User: How can a binder cover exposed hydrophobic side chains when charges of both signs sit beside them? That is the problem at this site on the Brachyspira PTS sugar transporter subunit IIABC.

Target, possibly a single domain: MELNYKELATKIIELVGKENISSVSHCATRLRLIVKDKNKVNVPEIEKLEKVNGIFFDAGQYQIILGEKITKYIFNEISNMGYTII

Starting minibinder: GREVSKAFLILDARDYEVPVISFDDDKDDLTVRITADQFDRLLTAKKAWLAYDFLNNPDQDVDVPLRNPGGYNFEHKYDSSEDSYLLKVNLSAN

The two are predicted to dock like this:
């Protein structure tokens, strides 16, 4: 289980762009990302990820629907990569 | 009580912002309006979710799947005056 979370987190970060991320947060079911350039996010490839149920942009944030079961674990993996914020 | 400010129908990763008609905070029932085309897509979608935001508590939203192994997680009613469907979704039923 932990290996799958790290792999998914890594794919998300790569598709958003490692240098493109300003901050990361989450709610119960969504990973939330503020990015530097909205147009650099590879939305089509993120949509194809098996555990991703949706992605949309609203309130100045990309919001990735991961569901209640895994959102916190994915956020923790991203935080361990040096990305963290409220 | 809580108030829902926005709702999105998420069908196979595509998002559609949909009007919020009502939210019954005591029962956790959220009613949204969707078009007939959106309803048809909902019935055939492989991944279907309702995403929503509380007005003052964005971290308290818990998006819900609209499909479960036992069927659909919503009630619906056709509204002929608007040629649309009202979807009622219980946000506590996962």
């Amino acid at each position: 289980m932990e290996l799958n979370y790290k792999e998914l987190a890594t794919k998300i970060i790569e598709l958003v762009g490692k240098e493109n991320i300003s901050s990361v947060s989450h709610c119960a079911t969504r990973l939330r990302l503020i990015v530097k350039d909205k147009n650099k996010v590879n939305v089509p490839e993120i949509e194809k990820l098996e555990k991703v149920n949706g992605i949309f942009f609203d309130a100045g944030q990309y919001q990735i629907i991961l569901g209640e079961k895994i959102t916190k674990y994915i956020f923790n993996e991203i935080s361990n990569m040096g990305y963290t914020i409220i | 009580g809580r108030e829902v400010s926005k709702a999105f129908l998420i069908l196979d990763a595509r998002d559609y912002e949909v009007p919020v008609i009502s939210f019954d905070d005591d029962k956790d029932d959220l009613t949204v309006r969707i078009t007939a085309d959106q309803f048809d897509r909902l019935l055939t979608a492989k991944k279907a979710w309702l995403a929503y935001d509380f007005l003052n508590n964005p971290d308290q939203d818990v998006d819900v799947p609209l499909r479960n192994p036992g069927g659909y997680n919503f009630e619906h009613k056709y509204d002929s005056s608007e040629d649309s469907y009202l979807l009622k979704v219980n946000l506590s039923a996962n």

Model: Target Phe56 and Ile65 form the hydrophobic patch, bordered by Arg30, Arg32 and Asp58. All structures and binding outcomes here are computed, not measured. Each round is compared with the reference, the best design so far.

User: What does p.Ile10Leu/p.Asp15Gly do to the binder?

Model: Both strand residues start against target Phe56, with Ile10 also touching Ile65. Predicted binding is much stronger, making this the reference. Leu10 adds target Gly54, while binder Gly15 and Ala13 form backbone hydrogen bonds with target Ile55. Closer backbone pairing may explain the gain, though neither substitution is isolated.

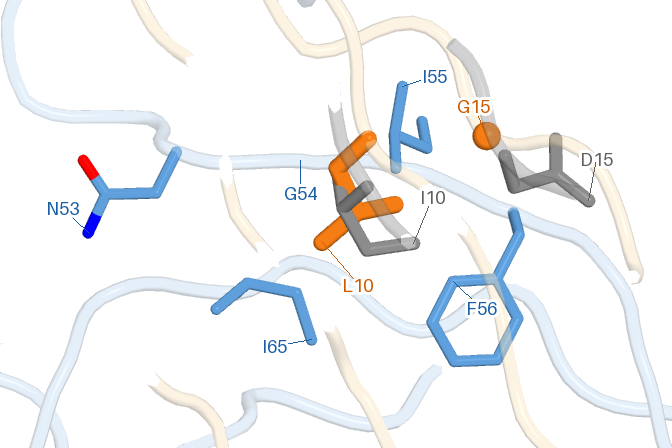
p.Ile10Leu/p.Asp15Gly near target Ile55 and Phe56, with old side chains gray, new ones orange and target residues blue. These views use one predicted model apiece and draw its polar contacts as dashes; only those that persist from model to model count as bonds in the text.

User: And p.Lys6His/p.Asp61Glu?

Model: Lys6 forms a salt bridge with target Asp58, and loop residue Asp61 with both target arginines. The pair is expected to hurt badly. No reliable pose emerges, but histidine is mostly uncharged, and glutamate may overreach.

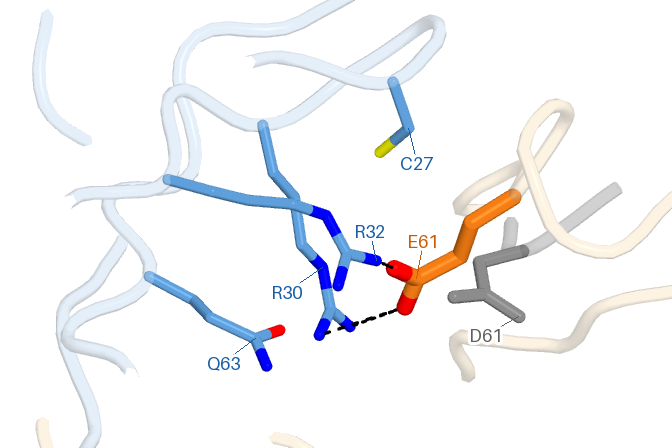
p.Asp61Glu beside target Arg30 and Arg32.

User: What about p.Ala51Gln/p.Asp53Lys?

Model: On the fifth strand, Ala51 touches target Phe56, and Asp53 pairs with target Arg30 near Asp58. Predicted affinity is far lower, with no dependable structure. Glutamine may crowd the ring, and lysine may repel Arg30.

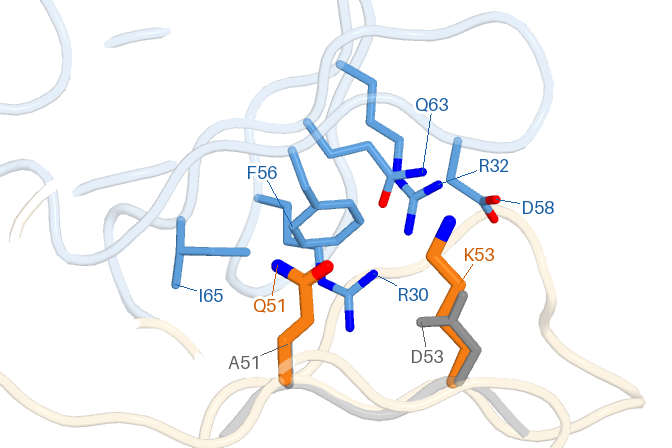
p.Ala51Gln/p.Asp53Lys overlaid on the earlier pose, near target Arg30 and Phe56.

User: How does p.Leu10Lys/p.Ala13Met fare?

Model: Leu10 covers the hydrophobic patch, while loop residue Ala13 meets target Glu47, Gly54 and Ile55. The change is computed to be highly unfavorable. The geometry is uncertain; burying a charge and overfilling a tight space are both plausible costs.

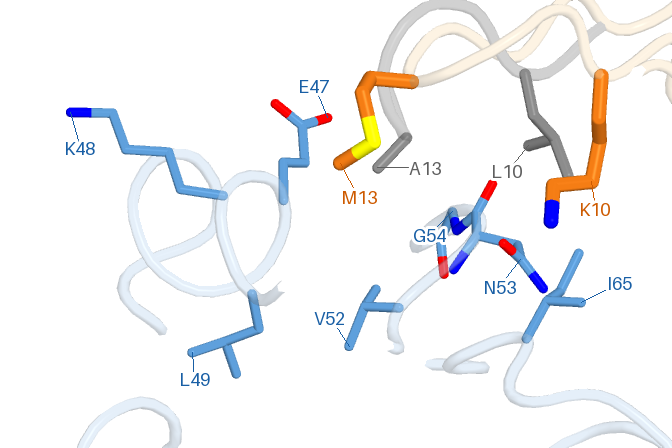
p.Leu10Lys/p.Ala13Met with target Glu47, Gly54 and Ile65.

User: What happens with p.Phe8Trp/p.Asp53His?

Model: Phe8, on the first strand, lies against target Phe56 and Asp58; Asp53 pairs with target Arg30. Predicted binding is much weaker, and the binder cannot be placed reliably. Added bulk or the loss of negative charge could be responsible.

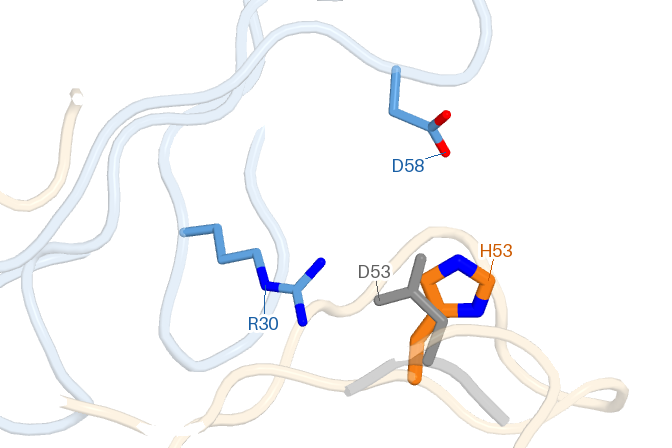
p.Asp53His overlaid on the earlier pose, beside target Arg30 and Asp58.

User: And p.Ala13Arg/p.Arg14Glu?

Model: Both residues touch target Glu47, Arg14 through a salt bridge. This is expected to hurt severely. Without a trustworthy pose, I can only suggest that arginine crowds the backbone pairing while glutamate repels Glu47.

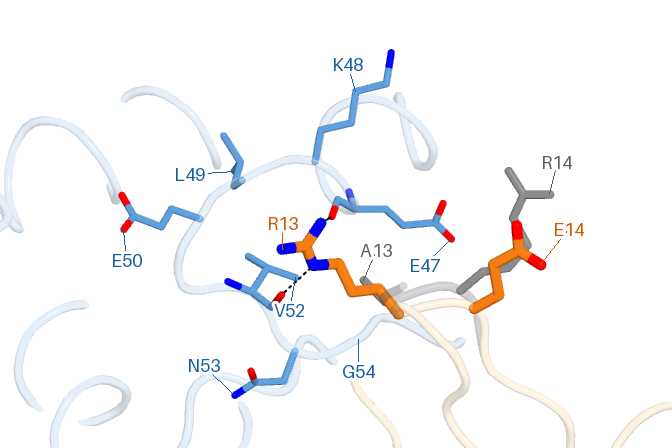
p.Ala13Arg/p.Arg14Glu near target Glu47 and Gly54.

User: What of p.Gly15Ile/p.Asp63Met?

Model: Gly15 bonds to the backbone of target Ile55. Asp63, on the sixth strand, hydrogen-bonds to target Thr29 and touches Ile65. Predicted affinity is much lower, leaving the contacts unresolved. Branched isoleucine may obstruct the pairing, and methionine cannot reproduce aspartate's polar interactions.

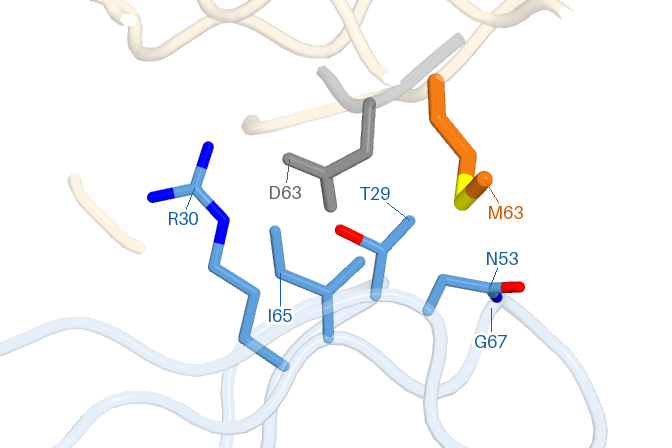
p.Asp63Met among target Thr29, Arg30 and Ile65.

User: How about p.Gly15Ser/p.Asp53Asn?

Model: Gly15 has that Ile55 bond, and Asp53 attracts target Arg30 but sits near the like charge of Asp58. These substitutions are expected to help, and both enter the reference. Ser15 bonds to the backbone of target Ile55 and touches Phe56. Binder Asn53 hydrogen-bonds to both Arg30 and Asp58, suggesting that a neutral amide suits a spot between opposite charges.

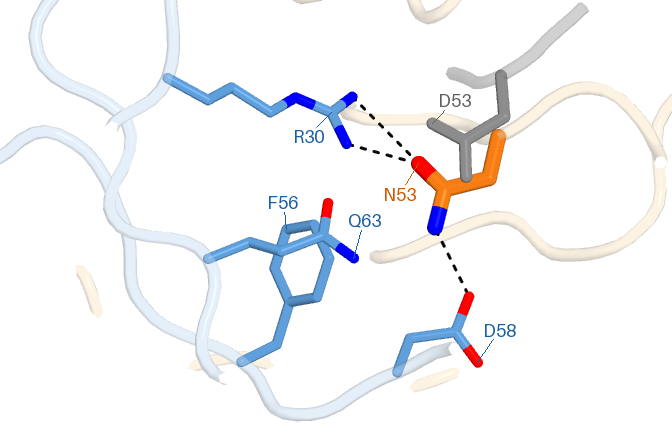
p.Asp53Asn with target Arg30 and Asp58.

User: What does p.Tyr52Val/p.Val62Asp do?

Model: Both strand residues hydrogen-bond to target Arg30 through their backbones. Predicted binding is stronger, so this becomes the reference. Those bonds persist, and binder Leu10 regains contact with target Ile65. An extra acid near Arg30 may contribute, but the contacts offer no clear explanation.

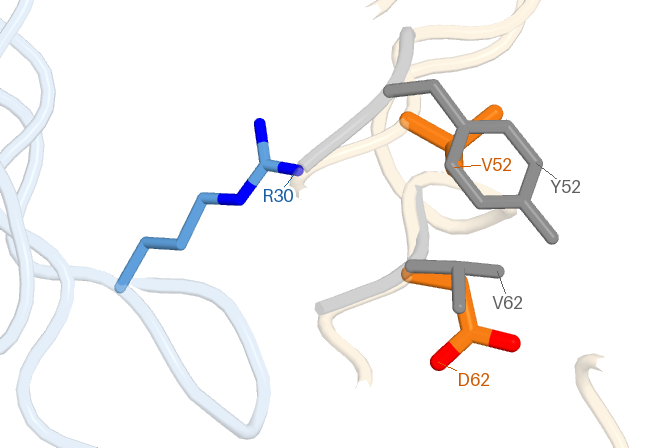
p.Tyr52Val/p.Val62Asp beside target Arg30.

User: And p.Asp62Glu/p.Asp63Phe?

Model: Asp62 has that backbone bond, while Asp63 bonds to target Thr29, touches Ile65 and forms a salt bridge with Arg30. The pair is computed to be very unfavorable. No pose is dependable, but phenylalanine presumably sacrifices those polar contacts.

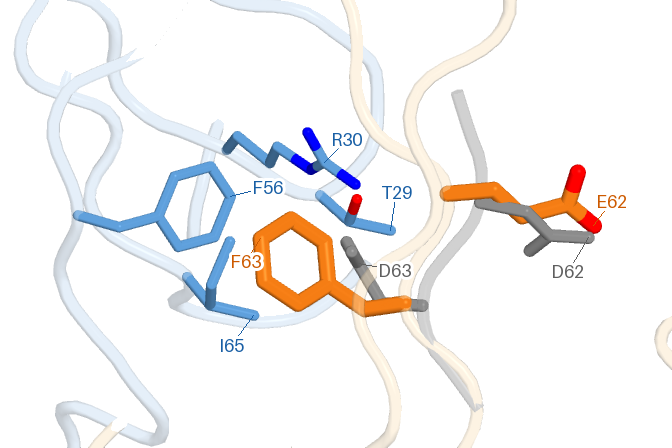
p.Asp62Glu/p.Asp63Phe overlaid on the earlier pose, near target Thr29 and Arg30.

User: What follows from p.Arg14Glu/p.Trp49Tyr?

Model: Arg14 rests against target Glu47, and Trp49 against target Asn53. Predicted affinity is lower. Tyr49 adds a hydrogen bond to that asparagine, but Glu14 makes no lasting contact, and binder Ala13 loses its bond to target Ile55. An acid near Glu47 may unsettle this segment.

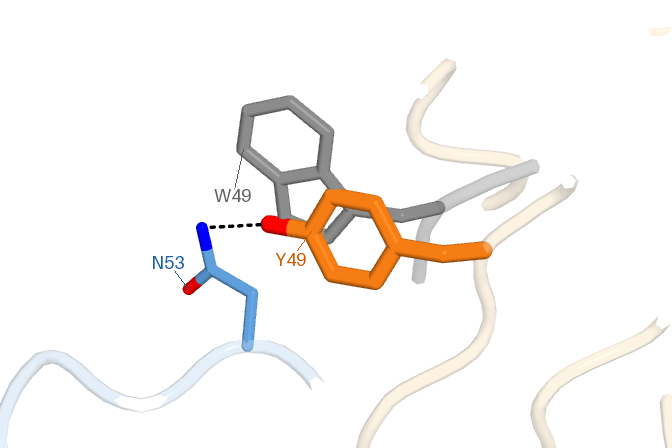
p.Trp49Tyr beside target Asn53.

User: How does p.Val52Asp/p.Asp61Gln compare?

Model: Binder Val52 bonds through its backbone to target Arg30, and Asp61 bridges Arg30 and Arg32. Here predicted binding is far weaker. The backbone bond survives, and Gln61 touches target Cys27 and Arg30 and bonds to Thr29. Both salt bridges disappear, a likely cost, although Asp52 may share the blame.

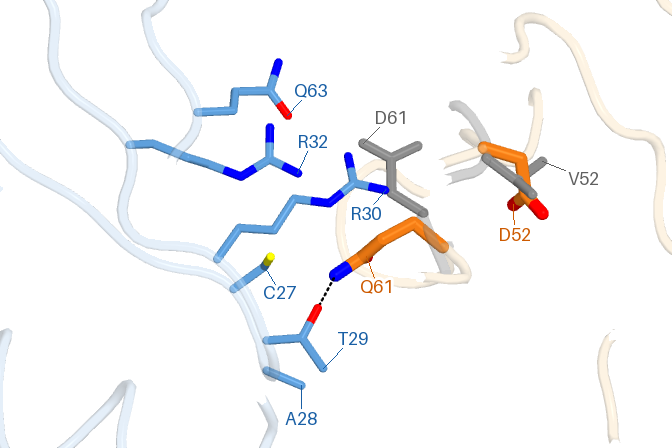
p.Val52Asp/p.Asp61Gln near target Thr29, Arg30 and Arg32.

User: And p.Phe8Tyr/p.Trp49Tyr?

Model: Phe8 contacts target Phe56 and Asp58, and Trp49 target Asn53. Predicted affinity is essentially unchanged, so the reference stays. Both tyrosines keep those partners, and Tyr8 adds a hydrogen bond to Asp58, while binder Lys6 loses its packing there. The rings seem to do similar work.

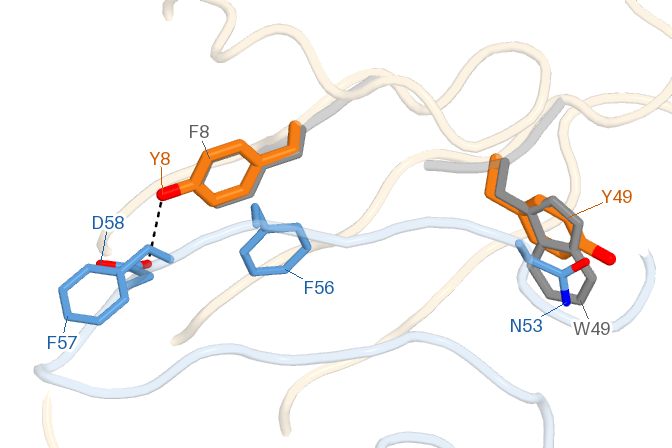
p.Phe8Tyr/p.Trp49Tyr with target Asn53, Phe56 and Asp58.

User: What about p.Trp49Tyr/p.Asn53Asp?

Model: Trp49 touches target Asn53, while the binder's own Asn53 links target Arg30 and Asp58. This is expected to hurt. Tyr49 keeps its contact, and Asp53 recovers the Arg30 salt bridge but again faces Asp58. Since Tyr49 appeared tolerable in the previous round, repulsion is the likelier cause.

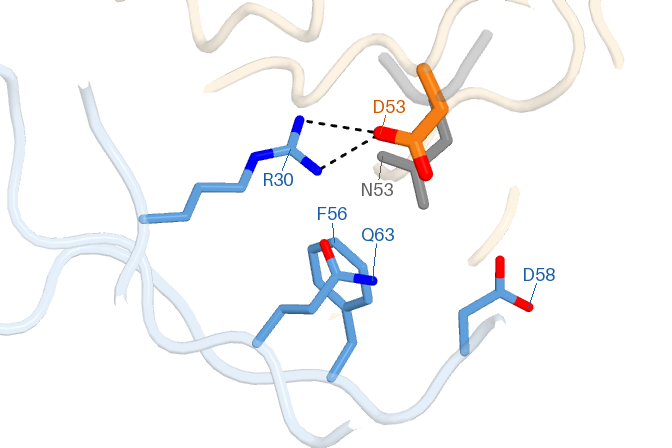
p.Asn53Asp near target Arg30 and Asp58.

User: What happens with p.Leu10Gln/p.Asp63His?

Model: Leu10 lies over target Gly54, Phe56 and Ile65; Asp63 engages target Thr29 and Arg30. Predicted binding is much weaker, with no credible placement. The pair probably gives up both hydrophobic packing and charge pairing.

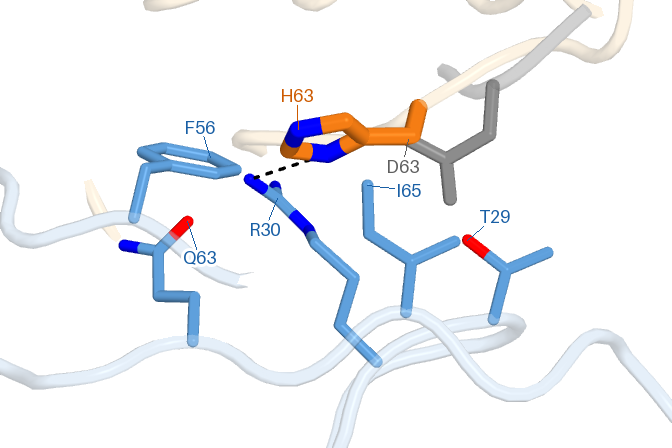
p.Asp63His beside target Thr29, Arg30 and Ile65.

User: And p.Phe8Leu/p.Asn53Glu?

Model: Phe8 spans target Phe56 and Asp58, and binder Asn53 bonds to Arg30 and Asp58. The result is computed to be strongly unfavorable. Leu8 reaches only Phe56, Glu53 pairs with Arg30 but approaches Asp58, and binder Ser15 loses target Ile55 and Phe56. Reduced packing and renewed repulsion may both matter.

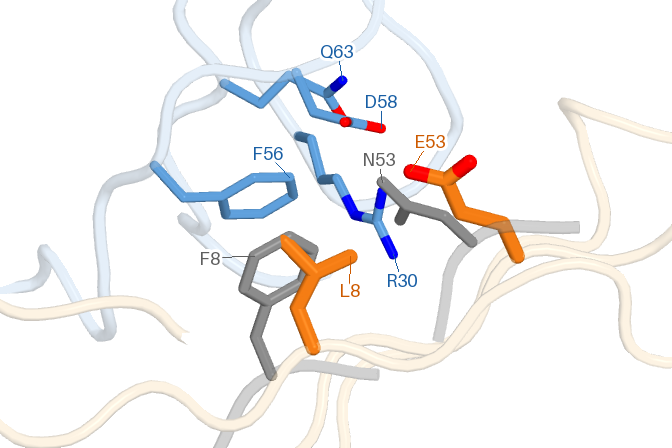
p.Phe8Leu/p.Asn53Glu with target Arg30, Phe56 and Asp58.

User: Which design ranks highest, and what does this target want?

Model: The reference from round nine, carrying p.Ile10Leu/p.Asp15Ser/p.Tyr52Val/p.Asp53Asn/p.Val62Asp, has far stronger predicted binding than the start.

Its sequence: GREVSKAFLLLDARSYEVPVISFDDDKDDLTVRITADQFDRLLTAKKAWLAVNFLNNPDQDDDVPLRNPGGYNFEHKYDSSEDSYLLKVNLSAN

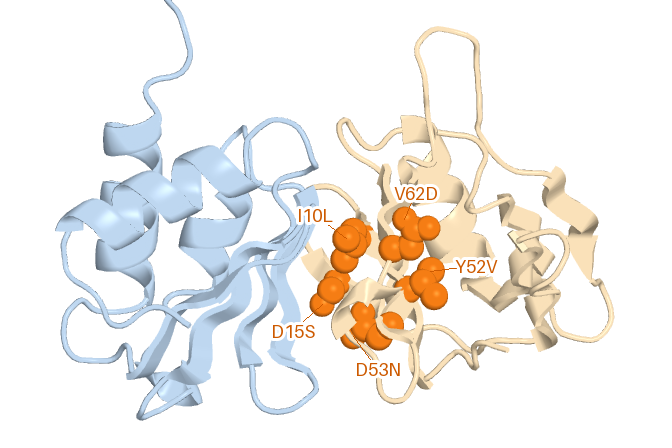
The final complex, target pale blue and binder pale orange, with side chains that differ from the start as orange spheres.

The predictions favor covering target Phe56 with an aromatic ring at binder position 8, leucine at 10 and alanine at 51. They favor small residues at 13 and 15, bonding to the backbone of target Ile55, and neutral asparagine at 53, between target Arg30 and Asp58. Around this center, binder aspartates 61 to 63 meet target Thr29, Arg30 and Arg32, while binder Lys6 and Arg14 face target Asp58 and Glu47. Position 49 appears to accept tryptophan or tyrosine.

Designs with polar residues at 10, bulk at 13 or 15, acids at 14 or 53, or replacements for Asp61 or Asp63 have lower predicted affinity. Because the substitutions come in pairs, each single-position preference remains an inference.